# Fitting a nanobody to a halobacterial DUF7718 protein

The nanobody covered two neighbouring features of its target, a DUF7718 domain-containing protein from Halobacteria: a face of β-strands with both charged and hydrophobic side chains, and an acidic loop with a proline and a leucine at its centre. All structures and binding outcomes here were computed by a structure prediction model, and none was measured experimentally.

Target sequence: MERFDSSDLGDYRGDTYLLVGFVEPDPHEYDEFDPAEDAVNYGWTLVQKAESPLDENVEIARMDTRHGQPHLDKEYLPRGTNEERKIFLEDGYSFERMRDYLLENWQKFADLHIHYNE

Starting nanobody: QVQLVESGGGLVQAGGSLRLSCAASGRTSIVVWTGWFRQAPGKERESVAAIDDSGSKTHYADSVKGRFTISRDNSKNTVYLQMNSLKPEDTAVYYCAAKDVFGRGGFEGFDYWGQGTQVTVSS

Backbone model:
Amino acid sequence: MERFDSSDLGDYRGDTYLLVGFVEPDPHEYDEFDPAEDAVNYGWTLVQKAESPLDENVEIARMDTRHGQPHLDKEYLPRGTNEERKIFLEDGYSFERMRDYLLENWQKFADLHIHYNE
Amino acid sequence: QVQLVESGGGLVQAGGSLRLSCAASGRTSIVVWTGWFRQAPGKERESVAAIDDSGSKTHYADSVKGRFTISRDNSKNTVYLQMNSLKPEDTAVYYCAAKDVFGRGGFEGFDYWGQGTQVTVSS
């Protein structure tokens, strides 16, 4: 799975956030890659950026088409949480629609992440 | 996917200054940290400084803190290392390196590397 695009979302409540798009197959094998026409799988991940180069970025929410159906993964949930981590979505979720959904809701996901990881 | 090219190395007397440049090309939108590493003959490669993609966050090794300054110009996709008060122990090959959004923790997560530029500080 190859990274395709990213957008800096900016600062919110003391942390900086990034939205990263990814696709299959590898877009570098194409002269022109169009996710709508060429992607077998695609998605976006909402990431809280690390404060230091020594740390990893933290995924807080992800939407993708892997496993044959669009879904939302609630990466903000700690392991062992008694809440459903994966939500399946309707089949009409495009690469751009997933991006737009996360752009519209990223602060809500950031609030959930902060809540569960206080 | 990300190419890094260093420039600005050379020979300088102790107490002098140099400015290194690292020009990035390719899929630079995925880069979240760009940094400088150095390796002297017979020594392990060590981190020197790093700056995030916005330029608002920086990290320095203790040995260079207060003497070196990392900065960036996003209009040129270029990161700079201003090296002041140079000492003979700063003599090394300096490498520019980048960490993408999925890079692992630690400096091992820097996956894109330039070819290096020699800095020699004479006593």

Numbering is sequential along each chain and follows no antibody scheme. Initially, the binder's CDR1 reached target Arg3 and His28, CDR2 paired with target Lys49 and Glu51, and all three CDRs met around target Pro53. Each round was built on the best design so far, the baseline, and compared with it.

## Round 1: Gly105→Leu and Gly106→Ser

With Gly105→Leu and Gly106→Ser in CDR3, predicted binding was greatly reduced, and both were discarded. Binder Gly105 and Gly106 had hydrogen-bonded through their backbones to target Glu56 and Leu54, respectively. The variant could not be placed reliably. Glycine permits backbone angles that other residues resist, so either replacement might have distorted the loop.

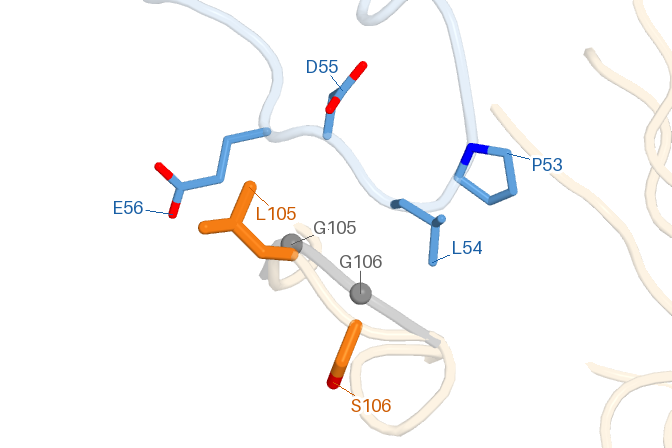
Gly105→Leu and Gly106→Ser beside target Pro53 to Glu56, with old side chains gray, new ones orange and target residues blue. Dashes in these pictures mark polar contacts in a single prediction; only those that persist from model to model count as bonds in the text.

## Round 2: Gly105→Tyr and Tyr112→Lys

Gly105→Tyr and Tyr112→Lys left predicted binding essentially unchanged, so the baseline stood. Binder Tyr105 kept the backbone hydrogen bond to target Glu56 and lay against target Leu54, Asp55 and Glu56, while binder Lys57 lost its bond to target Thr16. Binder position 112 made no lasting contact either way. Glycine was evidently not essential at 105.

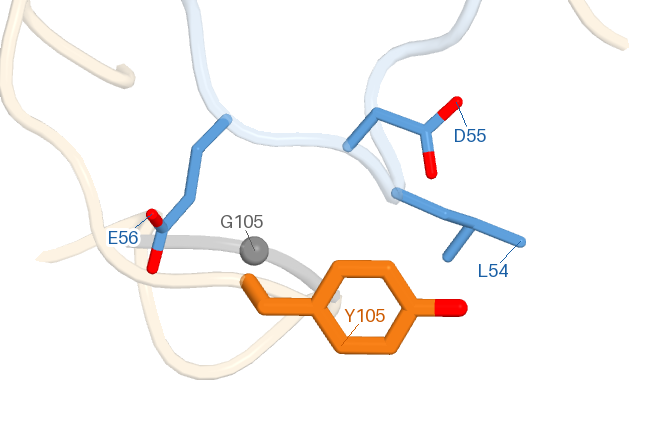
Gly105→Tyr with target Leu54, Asp55 and Glu56.

## Round 3: Ile30→Gly and Lys57→Gln

Ile30→Gly and Lys57→Gln made the modelled interaction much stronger, and both entered the baseline. In CDR1, Ile30 had rested against target Arg3, whereas glycine only grazed target Arg3, Ser6 and Val20. In CDR2, Gln57 stayed against target Glu51 but gave up lysine's salt bridge to it and the hydrogen bond to target Thr16.

Binder Arg27 gained hydrogen bonds to target Arg3 and Pro27. Removing bulk may have let CDR1 settle better, although neither replacement was tested alone.

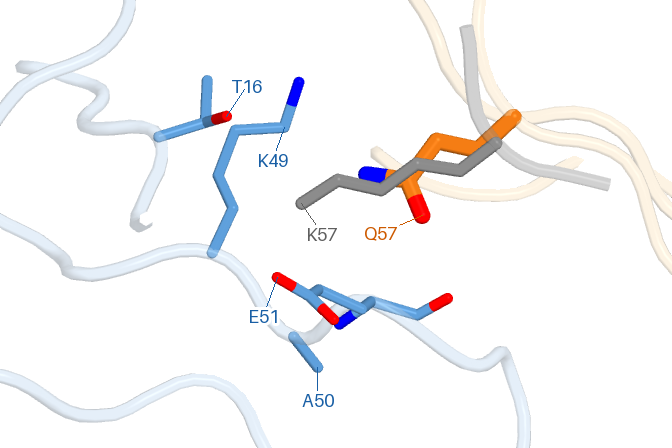
Lys57→Gln with target Thr16, Lys49, Ala50 and Glu51.

## Round 4: Gly30→Phe and Val101→Ile

After Gly30→Phe and Val101→Ile, predicted affinity fell sharply, and neither was kept. Binder Val101 had nestled against target Val20, Val47 and Asn57, with a backbone hydrogen bond to the last, while binder Gly30 skimmed the strands. No dependable complex emerged. Both replacements added volume, so crowding was a plausible cause.

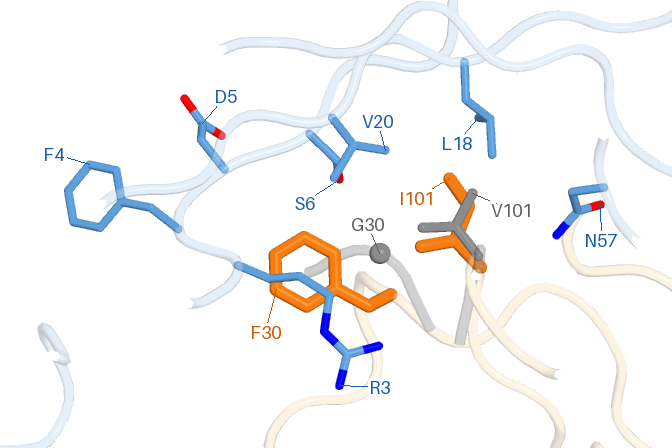
Gly30→Phe and Val101→Ile among target Arg3 to Ser6, Leu18, Val20 and Asn57.

## Round 5: Ser29→Ala

Ser29→Ala alone improved predicted binding and was carried forward. Like serine, the alanine touched target Asp5 and hydrogen-bonded through its backbone to target Arg3. Elsewhere, binder Phe102 gained contact with that arginine. The serine hydroxyl, a group costly to bury unpaired, appeared dispensable, but the unchanged local contacts did not explain the gain.

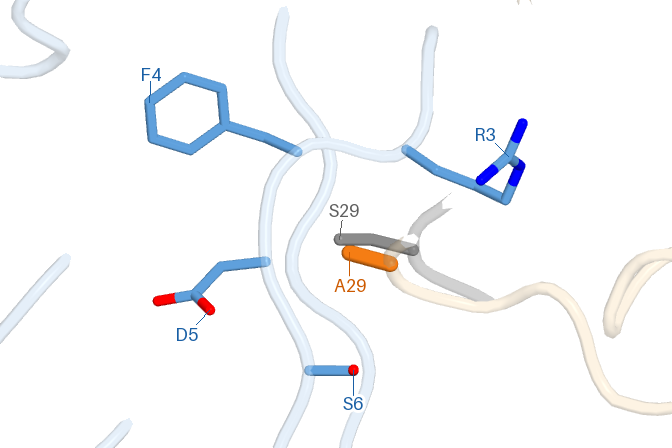
Ser29→Ala alongside target Arg3, Phe4, Asp5 and Ser6.

## Round 6: Gly30→Phe and Phe102→Pro

The variant with Gly30→Phe and Phe102→Pro was expected to be a far weaker binder and was dropped. Binder Phe102 had leaned on target Arg3 and Thr45, but the variant's position was too uncertain to assign contacts. Proline removed an aromatic ring and constrained the backbone, though the bulk added at binder position 30 could equally have been responsible.

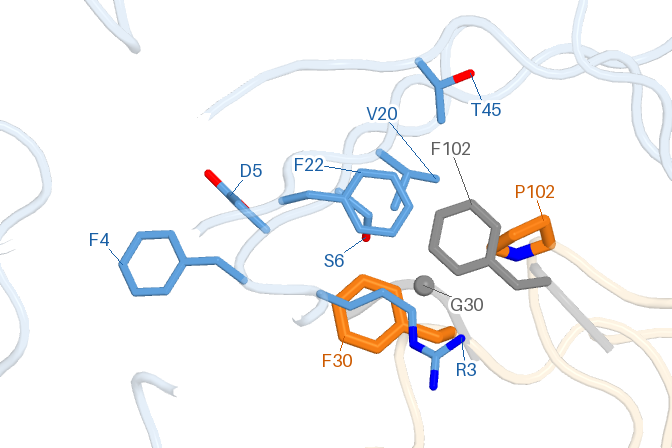
Gly30→Phe and Phe102→Pro with target Arg3 to Ser6, Val20, Phe22 and Thr45.

## Round 7: Trp33→Val and Asp53→Ile

Trp33→Val with Asp53→Ile greatly weakened the modelled interaction, leaving the baseline in place. Binder Trp33 had covered target Glu51, Ser52 and Pro53, and binder Asp53 had formed a salt bridge with target Lys49 while sitting near target Asp8. No convincing arrangement remained. Valine probably could not span the loop as tryptophan did, and isoleucine offered nothing polar to two charged neighbours.

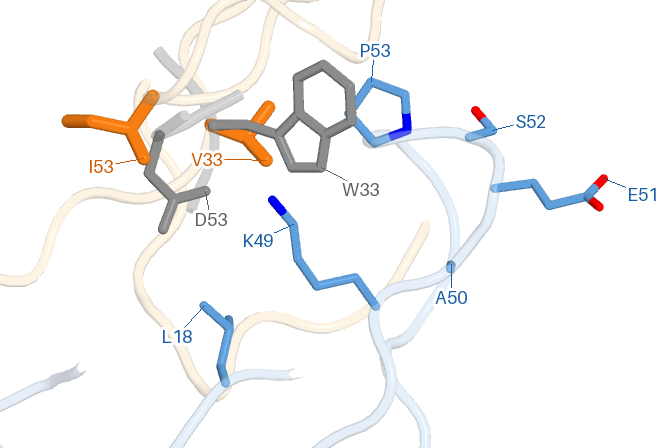
Trp33→Val and Asp53→Ile near target Leu18 and Lys49 to Pro53.

## Round 8: Val31→Tyr and Gly106→Ile

Val31→Tyr and Gly106→Ile cut predicted affinity steeply and were set aside. Binder Val31 had only brushed target Arg3, whereas binder Gly106 had bonded backbone to backbone with target Leu54. As in round 1, a variant lacking this glycine could not be docked with confidence. That suggested little tolerance for a side chain there, without clearing the new tyrosine.

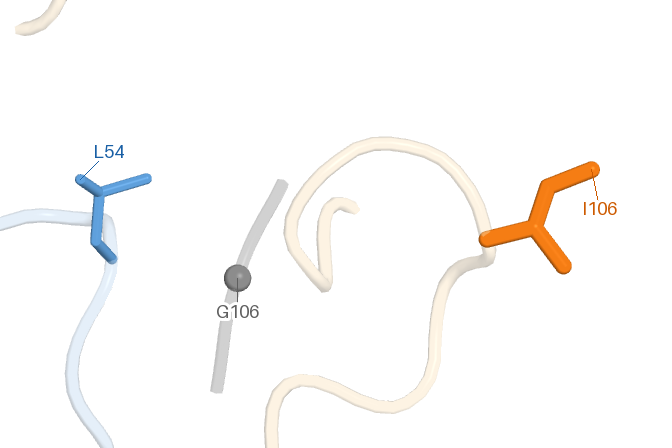
Gly106→Ile beside target Leu54, with the variant laid onto the earlier design's pose.

## Round 9: Arg27→Asn and Arg104→Leu

With Arg27→Asn and Arg104→Leu, the modelled interaction became much weaker, and both arginines stayed. Binder Asn27 hydrogen-bonded to target Glu2 and Arg3 but lost arginine's hold on target Pro27. Binder Leu104 lacked its predecessor's faint contact with target Glu56. Binder Asp100 and Phe102 also came off target Arg3, and binder Ala50 off target Pro53. Removing two positive charges near an acidic target may have contributed.

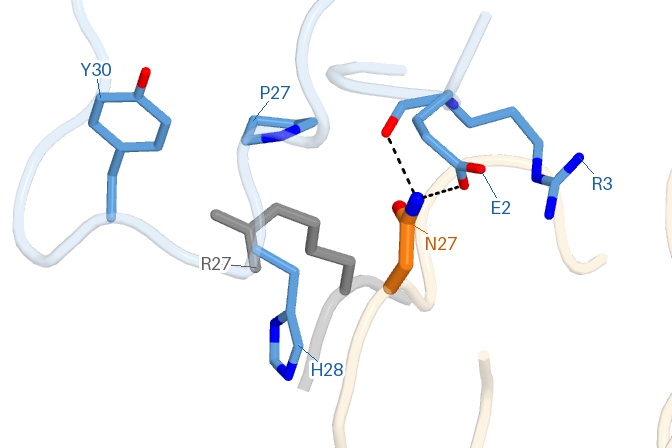
Arg27→Asn with target Glu2, Arg3, Pro27, His28 and Tyr30.

## Round 10: Gly103→Tyr and Phe107→Tyr

Gly103→Tyr and Phe107→Tyr reduced predicted binding severely and were rejected. Binder Phe107 had sat on target Pro53 and Leu54, and binder Gly103 had just reached target Glu56. Neither tyrosine held a steady contact, and binder Gly105 and Gly106 lost their backbone hydrogen bonds. This stretch of CDR3 seemed to have peeled away, perhaps from bulk at 103 or a hydroxyl on the nonpolar patch.

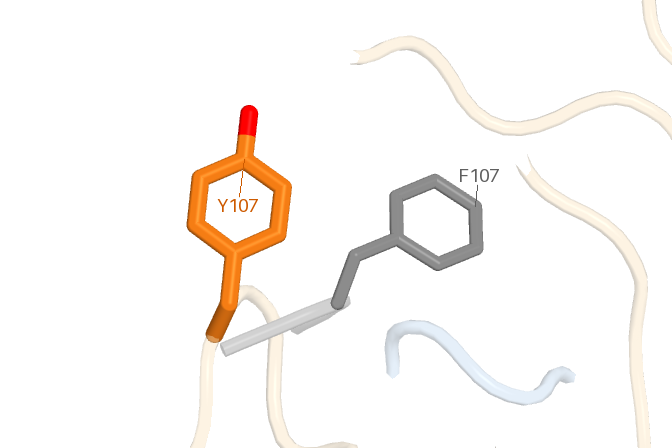
Phe107→Tyr, with the old binder laid onto the new pose and no target residue near enough to draw.

## Round 11: Gly103→Arg

When Gly103→Arg was tried alone, predicted affinity fell, so glycine remained. Binder Arg103 formed a salt bridge with target Glu56, yet the backbone bonds from binder Gly105 and Gly106 vanished again, and binder Phe107 left target Leu54. A large side chain here apparently reshaped the loop, costing more than the charge pair returned.

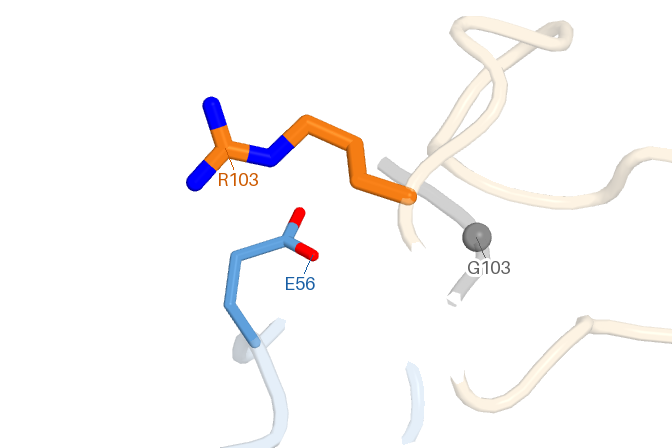
Gly103→Arg with target Glu56.

## Round 12: Asp53→Ser and His59→Tyr

Asp53→Ser and His59→Tyr gave a design expected to be a stronger binder, and it became the baseline. Binder Asp53 had paired with target Lys49 at the price of lying near the like charge of target Asp8. Neutral serine hydrogen-bonded to both, plausibly relieving that repulsion.

Binder Tyr59 rested on target Pro53 as histidine had. Meanwhile, binder Arg27 traded its backbone bond to target Arg3 for salt bridges with target Glu2 and Asp26. The gain could not be assigned to either replacement alone.

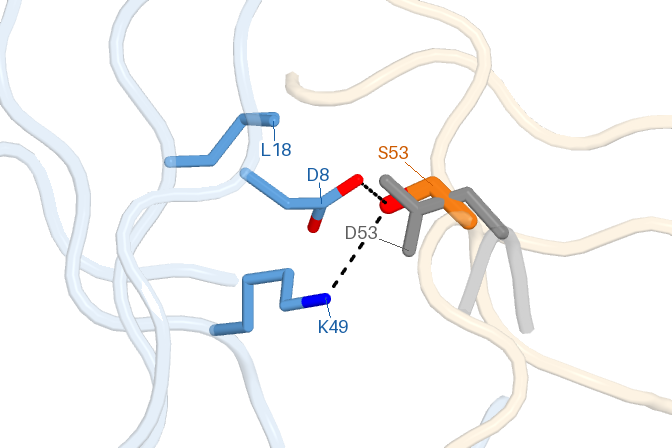
Asp53→Ser with target Asp8, Leu18 and Lys49.

## Round 13: Asp52→Gln and Phe102→Met

Following Asp52→Gln and Phe102→Met, predicted binding was much reduced, and neither was retained. Binder Asp52 had formed a salt bridge with target Lys49, and binder Phe102 had contacted target Arg3 and Glu59. The variant found no trustworthy placement. Losing either the negative charge or the flat ring could have accounted for that.

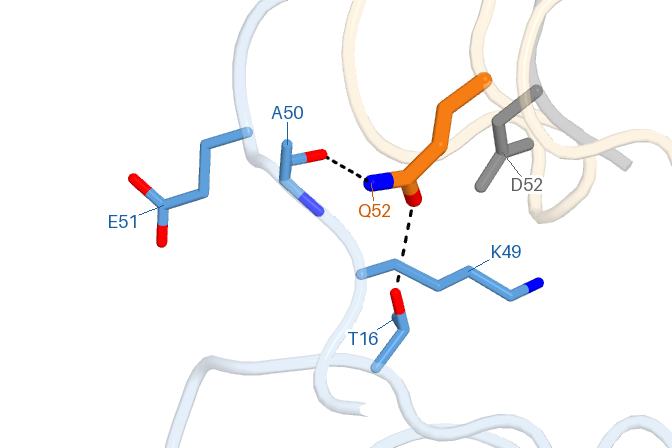
Asp52→Gln near target Thr16, Lys49, Ala50 and Glu51.

## Round 14: Arg27→Thr

With Arg27→Thr, predicted affinity stayed about level, and the baseline kept arginine. Threonine lost the salt bridges to target Glu2 and Asp26 but still touched target His28, now joined by binder Gln1. Those bridges seemed to add little, as is common for charge pairs exposed to water.

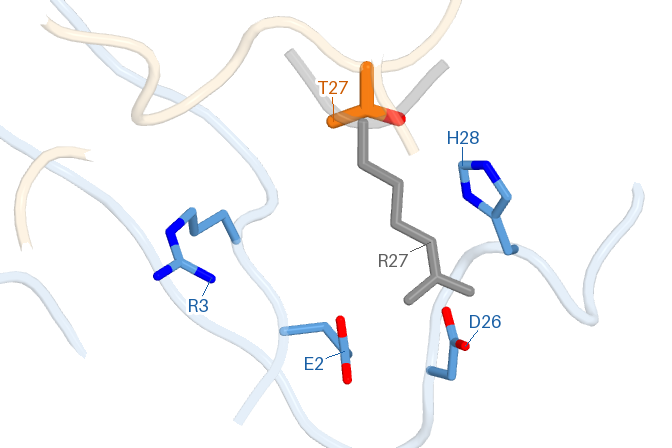
Arg27→Thr with target Glu2, Arg3, Asp26 and His28.

## Round 15: Asp52→Pro and Phe102→Tyr

Asp52→Pro and Phe102→Tyr made the modelled interaction far weaker and were not adopted. Binder Pro52 lost the salt bridge to target Lys49 and made no stable contact instead. Binder Tyr102 stayed on target Arg3 but left target Glu59, and binder Arg27 lost its salt bridges. As in round 13, binder positions 52 and 102 changed together, so their effects could not be separated.

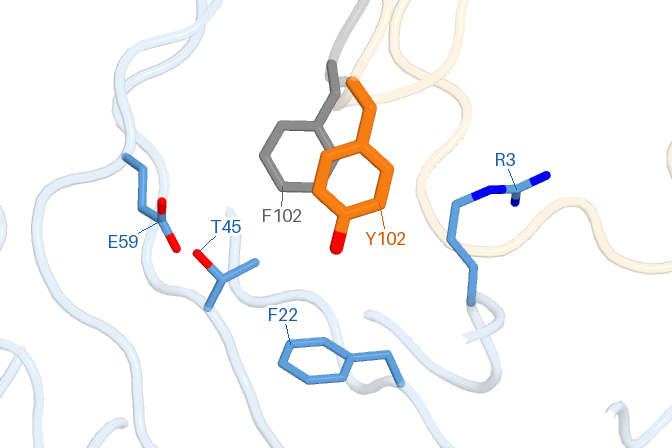
Phe102→Tyr with target Arg3, Phe22, Thr45 and Glu59.

## The resulting design

The best design came from round 12 and carried Ser29→Ala, Ile30→Gly, Asp53→Ser, Lys57→Gln and His59→Tyr. Its interface was modelled with confidence, and it was expected to bind far more strongly than the starting nanobody.

Final sequence: QVQLVESGGGLVQAGGSLRLSCAASGRTAGVVWTGWFRQAPGKERESVAAIDSSGSQTYYADSVKGRFTISRDNSKNTVYLQMNSLKPEDTAVYYCAAKDVFGRGGFEGFDYWGQGTQVTVSS

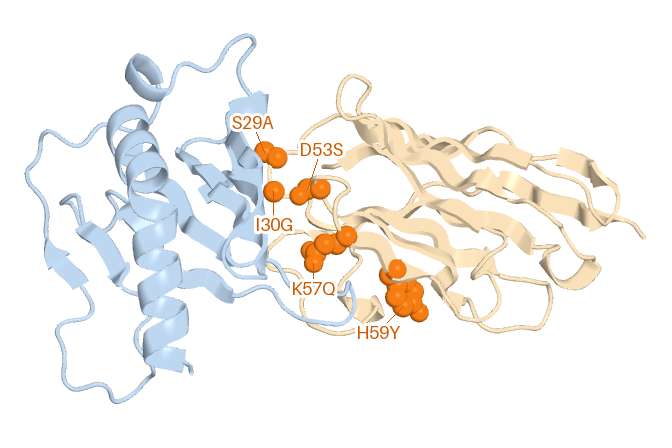
The whole final complex, with the target pale blue, the binder pale orange and side chains that differ from the start as orange spheres.

## What this target wants from a binder

The predictions favored an aromatic enclosure for target Pro53, built from binder Trp33, Tyr59, Phe107 and Phe110. Beside it, binder Val101 covered target Leu18, Val20 and Val47, while the backbones of binder Val101, Gly105 and Gly106 hydrogen-bonded to the target loop. Glycine was preferred at binder positions 103 and 106, although 105 accepted tyrosine.

Around target Lys49, the favored arrangement was an acid at binder position 52 and a small, neutral hydrogen-bonding residue at 53, which also suited target Asp8, with glutamine nearby at 57. Along the target's first strand, the predictions preferred small residues at binder positions 29 and 30, and binder Phe102 against target Arg3. Binder position 27 did not need a charge.

The predictions argued against bulk at binder positions 30, 103 and 106, against shrinking binder Trp33, and against gaining a salt bridge at the expense of CDR3's backbone bonds. Most of these preferences rested on paired replacements, so they were less certain than those isolated at binder positions 27, 29 and 103.